Researcher: The target is the PINIT domain of mouse PIAS4, an E3 SUMO-protein ligase. Its site is mostly loops, mixing prolines and aromatic rings with charged side chains.

Target: LGRLPTKTLKPEVRLVKLPFFNMLDELLKPTELVPQSAEKLQESPCIFALTPRQVEMIRNSRELQPGVKAVQVVLRICYSDTSCPQEDQYPPNIAVKVNHSYCSVPGYYPSNKPGVEPKRPCRPINLTHLMYLSSATNRITVTWGNYGKSYSVALYLVRQL

Starting minibinder: GLKKELREKKKKARRLLKKNAKKVTKLDRRYVERALDEADDVDKDEAIKYIIASLQSFINYFDQ

Modeller: All structures and mutation effects here come from predictions, not measurements. The binder docks mainly through its second and third helices.

Researcher: What does Tyr31→Asn/Asp37→Phe do in the binder's second helix?

Modeller: It ranks far worse than the start. Tyr31 normally rests against the target's Pro19, Phe20 and Phe21, while Asp37 has no lasting partner. Small, polar asparagine probably suits that hydrophobic patch poorly, but the variant cannot be placed reliably, and either mutation could contribute.

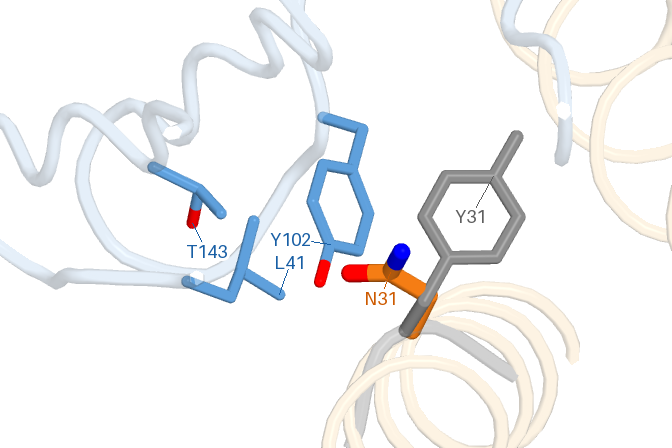
Tyr31→Asn, with the old binder overlaid on the new pose: old side chain gray, new orange, and target Leu41, Tyr102 and Thr143 blue. Only one of the repeated predictions is pictured each time, with dashes for its possible hydrogen bonds; the text counts only contacts that most of the models share.

Researcher: And Arg34→Lys/Glu46→Ala?

Modeller: The calculation strongly disfavors it against the start, and its docking is uncertain. Arg34 originally hydrogen-bonds to the target's Cys122 backbone, and Glu46, on the third helix, to target His129. Alanine's side chain cannot make such a bond, a plausible cost.

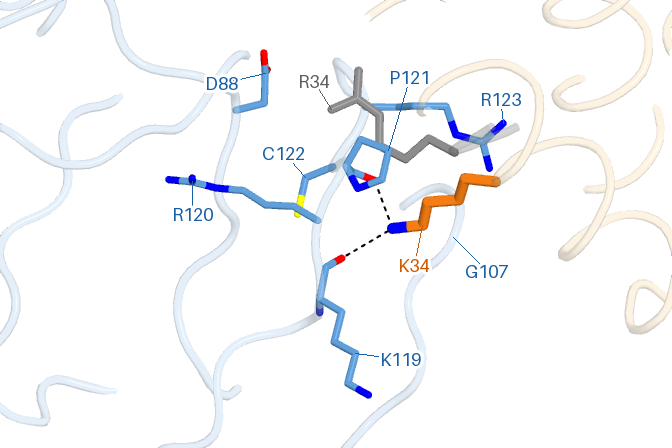
Arg34→Lys near target Pro121, Cys122 and Arg123.

Researcher: How about Leu27→Tyr/Tyr61→Met?

Modeller: This is expected to be a weaker binder than the start. Like leucine, Tyr27 only grazes the target. Met61 still meets target Phe20, which loses binder Phe62 and gains binder Val32. That rearranged packing may fit less well.

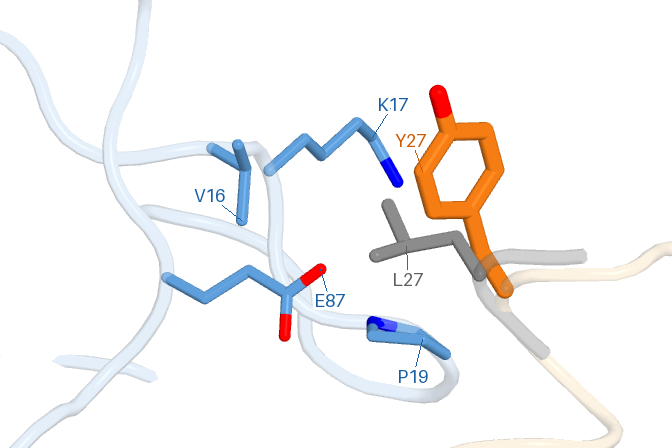
Leu27→Tyr near target Val16, Lys17, Pro19 and Glu87.

Researcher: What comes of Asp41→Phe/Tyr50→Asp?

Modeller: It ranks about level with the start, which stays. Phe41 keeps aspartate's contacts with target Tyr109 and Pro110. Position 50 trades packing against target Val68 and Asn126, and a hydrogen bond to His129, for a salt bridge with target Arg123. Gains and losses may cancel.

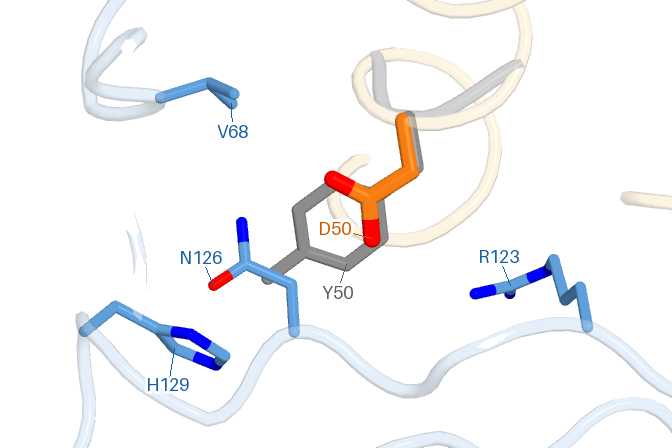
Tyr50→Asp among target Val68, Arg123, Asn126 and His129.

Researcher: And two leucines, Tyr31→Leu/Arg34→Leu?

Modeller: They rank far worse than the start, with no dependable placement. Leucine offers neither a broad ring for the patch around target Phe20 nor a side-chain donor for the target's Cys122 backbone. Either loss could matter.

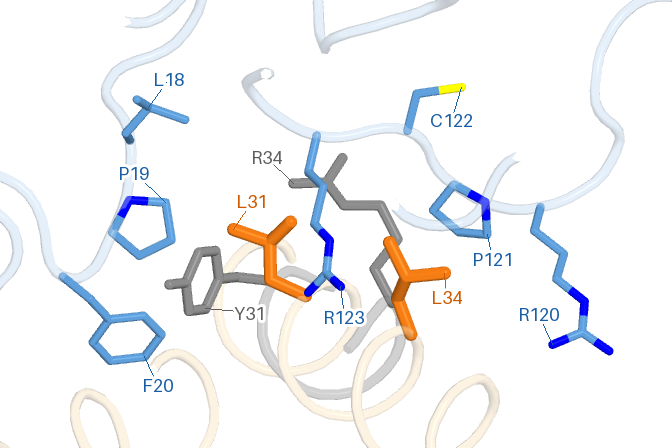
Tyr31→Leu/Arg34→Leu near target Pro19, Phe20, Pro121 and Cys122.

Researcher: What about Leu2→Tyr/Tyr31→Thr/Glu38→Asp?

Modeller: A much weaker binder than the start is expected, and its docking is unresolved. Leu2, on the first helix, only brushes target Gln65. Likelier causes are losing Tyr31's ring and shortening Glu38, which reaches target Arg123 for a salt bridge.

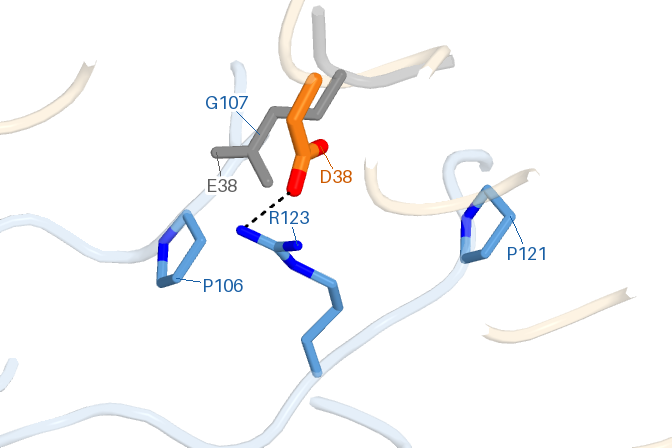
Glu38→Asp near target Pro106, Pro121 and Arg123.

Researcher: How does Glu5→Leu/Asp41→Ile fare?

Modeller: It ranks better and becomes the best design so far. Leu5 gives up a hydrogen bond to target Gln65. Ile41 lies against target Gly107 and Tyr109, where aspartate met Tyr109 and Pro110. A nonpolar side chain may suit this uncharged loop, though neither mutation is tested alone.

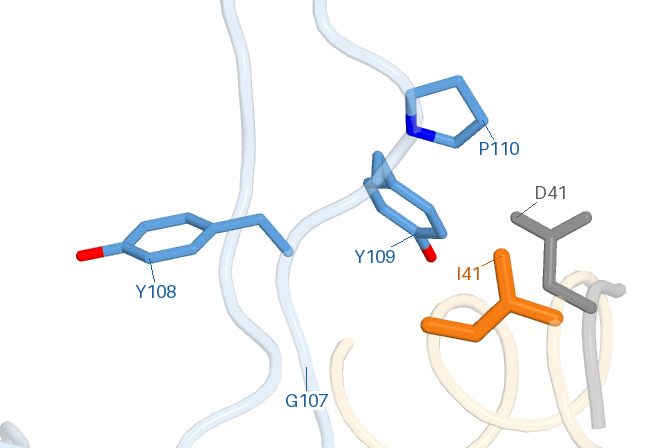
Asp41→Ile beside target Gly107, Tyr108, Tyr109 and Pro110.

Researcher: On that design, what does Arg34→Leu/Lys49→Met do?

Modeller: The calculation disfavors it. Leu34 still touches target Pro121 but loses arginine's salt bridge to Glu87 and hydrogen bond to Cys122. Met49 touches target Gln65 and Pro66 without lysine's bond to the Pro66 backbone. Packing alone seems a poor substitute for these polar links.

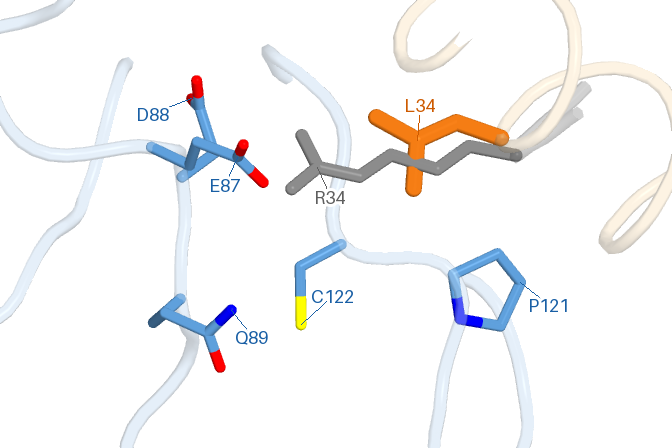
Arg34→Leu near target Glu87, Pro121 and Cys122.

Researcher: And Tyr31→Phe/Tyr61→Val?

Modeller: The ranking is essentially unchanged, so neither is kept. Phe31 retains tyrosine's contacts with target Leu18 through Phe21, suggesting the ring matters more than the hydroxyl. Val61 still reaches target Phe20, although the third helix loses its hydrogen bonds to target Gln160.

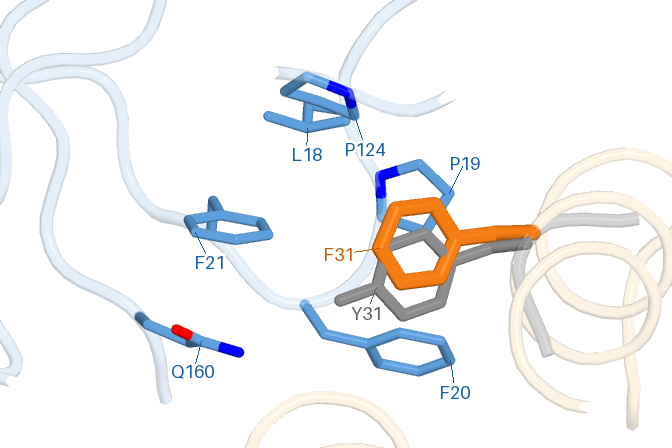
Tyr31→Phe beside target Leu18, Pro19, Phe20 and Phe21.

Researcher: What happens with Arg30→Trp/Glu46→Ser/Ile52→Tyr?

Modeller: It ranks worse than the best design so far. Trp30 spreads across target Val16, Leu18, Glu87 and Asp88, but binder positions 30 and 34 both lose their salt bridges to Glu87. Ser46 loses hold of target His129, while Tyr52 stays against target Gln65. The added bulk apparently cannot repay the lost bonds.

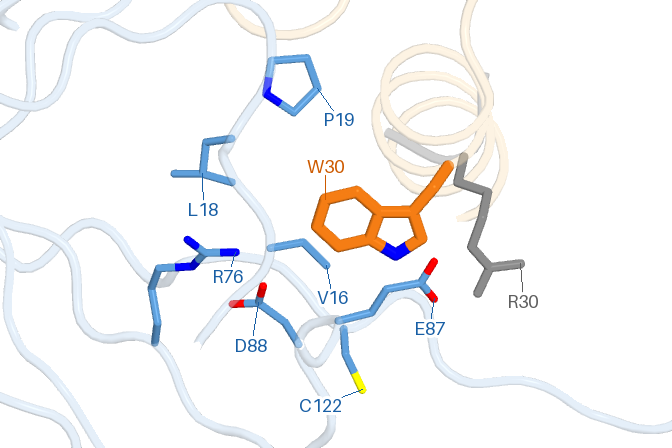
Arg30→Trp near target Val16, Leu18, Glu87 and Asp88.

Researcher: And Arg34→Lys/Glu46→His?

Modeller: This is expected to be a stronger binder, and both mutations carry forward. Lys34 preserves the links to target Glu87 and Cys122, and His46 hydrogen-bonds to target His129. Binder Tyr50 moves its hydrogen bond from His129 to target Gln72. The contrast with the Lys34/Ala46 round suggests position 46 matters, although the backgrounds differ.

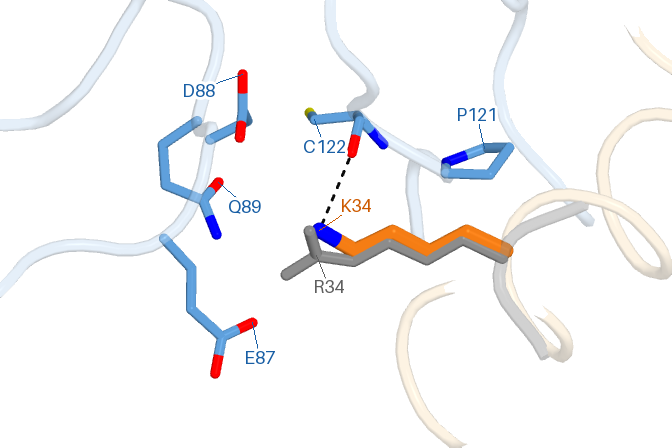
Arg34→Lys near target Glu87, Pro121 and Cys122.

Researcher: From there, how does Asp28→Glu/Asp37→Leu/Tyr61→Lys do?

Modeller: The calculation favors it, making it the best design so far. The longer Glu28 reaches target Pro19 as well as Phe20, and Lys61 keeps contact with Phe20. Leu37 takes over aspartate's contacts with target Tyr109 and Pro121, rings that plausibly prefer a nonpolar neighbour. Binder Ala53 and Ser54 gain hydrogen bonds to target Gln160 and Arg123, respectively. No single mutation can be credited.

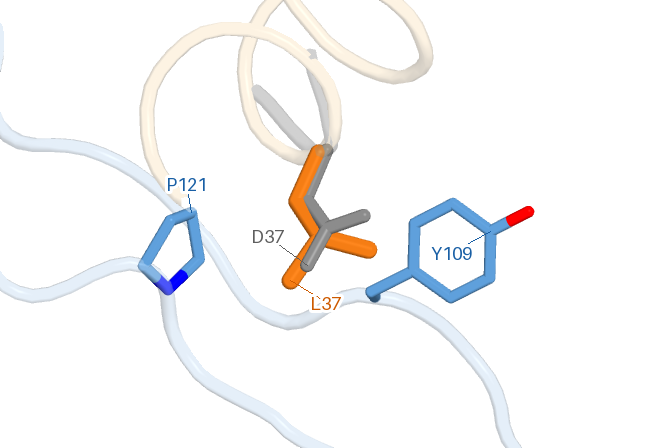
Asp37→Leu beside target Tyr109 and Pro121.

Researcher: What about Leu37→Lys/Tyr50→Phe on that background?

Modeller: It ranks about the same and is set aside. Lys37 keeps leucine's packing, presumably through its hydrocarbon stem, and hydrogen-bonds to target Tyr109. Phe50 loses the bond to target Gln72 but lies against Val68, Asn126 and His129, so the hydroxyl looks dispensable in this pairing.

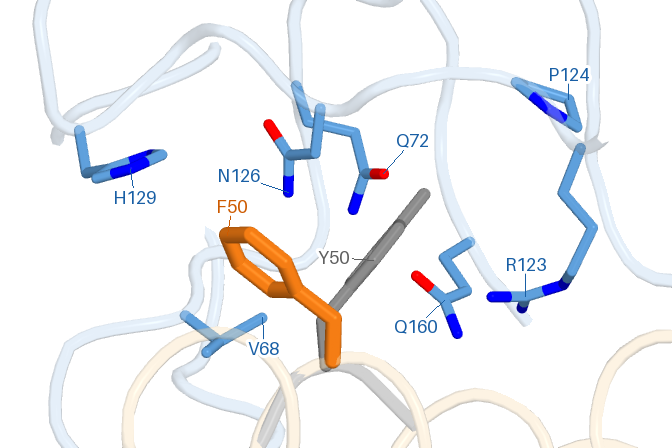
Tyr50→Phe among target Val68, Gln72, Asn126 and His129.

Researcher: And Leu27→Phe/Leu37→Phe?

Modeller: That pair is disfavored by the calculation. Both rings keep the leucines' partners, and Phe27 also reaches target Glu87, which loses its salt bridge with binder Lys34. A ring may disturb that charge pair, though Phe37 could also contribute.

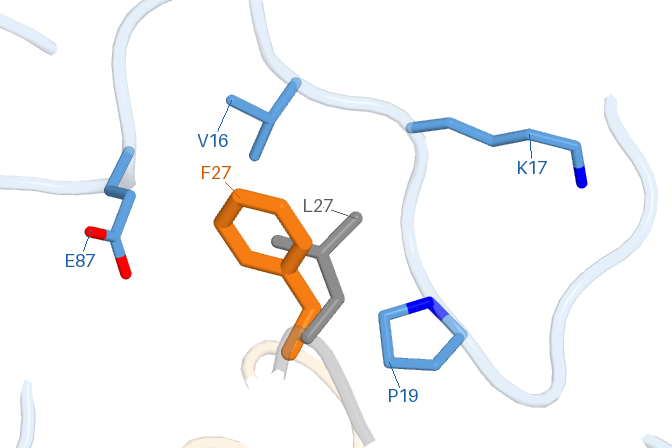
Leu27→Phe near target Val16, Pro19 and Glu87.

Researcher: How does Glu28→Val/Tyr31→Ile/Ile52→Asn rank?

Modeller: Far worse than the best design so far, with no trustworthy docking. Glu28 and Tyr31 normally cover target Pro19 and Phe20, and Ile52 meets target Gln65. Every round removing the ring at 31 fares this badly, which implicates it, though other mutations always come along.

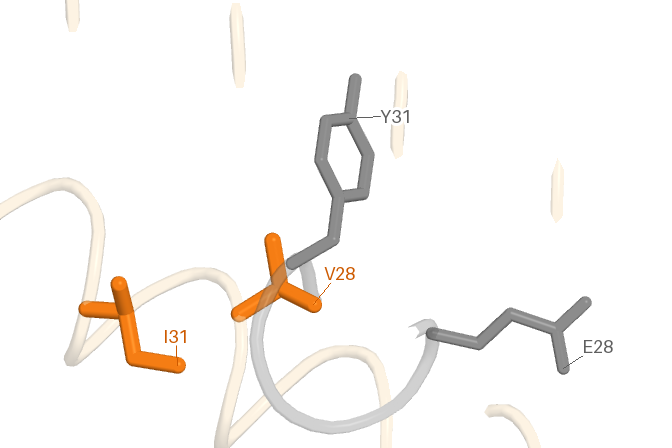
Glu28→Val/Tyr31→Ile, with the old binder overlaid on the new pose and no target residue close enough to draw.

Researcher: And Lys34→Arg/Tyr50→Ile?

Modeller: The calculation has no clear preference, so neither is adopted. Arg34 maintains the links to target Glu87 and Cys122, suggesting either positive residue serves. Ile50 only skims target Val68 and Asn126, and binder Tyr31 shifts from target Phe20 and Phe21 toward Val16 and Leu18. The contacts do not explain why this costs so little.

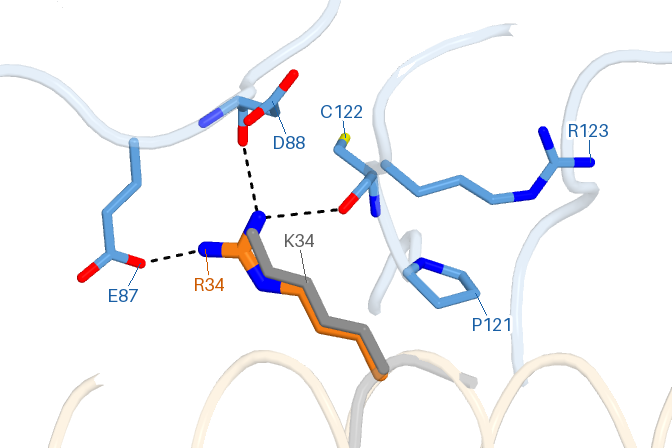
Lys34→Arg near target Glu87, Asp88, Pro121 and Cys122.

Researcher: Which design is best overall?

Modeller: The one carrying Glu5→Leu/Asp28→Glu/Arg34→Lys/Asp37→Leu/Asp41→Ile/Glu46→His/Tyr61→Lys. It ranks far better than the start, with a confidently predicted interface.

Its sequence: GLKKLLREKKKKARRLLKKNAKKVTKLERRYVEKALLEADIVDKDHAIKYIIASLQSFINKFDQ

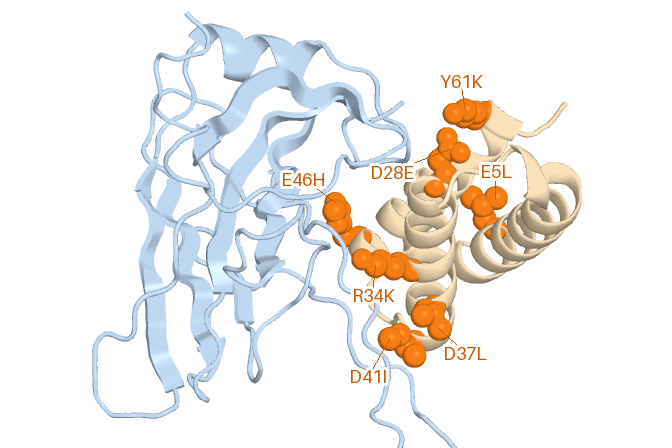
The final complex, with target pale blue, binder pale orange, and side chains that differ from the start as orange spheres.

Researcher: What does this target want from a binder?

Modeller: On the second helix, the predictions favor an aromatic ring at 31 against target Pro19, Phe20 and Phe21, and lysine or arginine at 34 for target Glu87 and Cys122. They also favor designs with hydrocarbon surface at 37 and 41 beside target Tyr109. The best retains Arg30 and Glu38, opposite target Glu87 and Arg123.

On the third helix, they favor histidine or glutamate at 46, able to hydrogen-bond to target His129, while 50 and 61 appear more tolerant. With the caution that mutations always come in groups, they disfavor removing the ring at 31, leucine at 34, small residues at 46 and aromatic bulk at 27 or 30.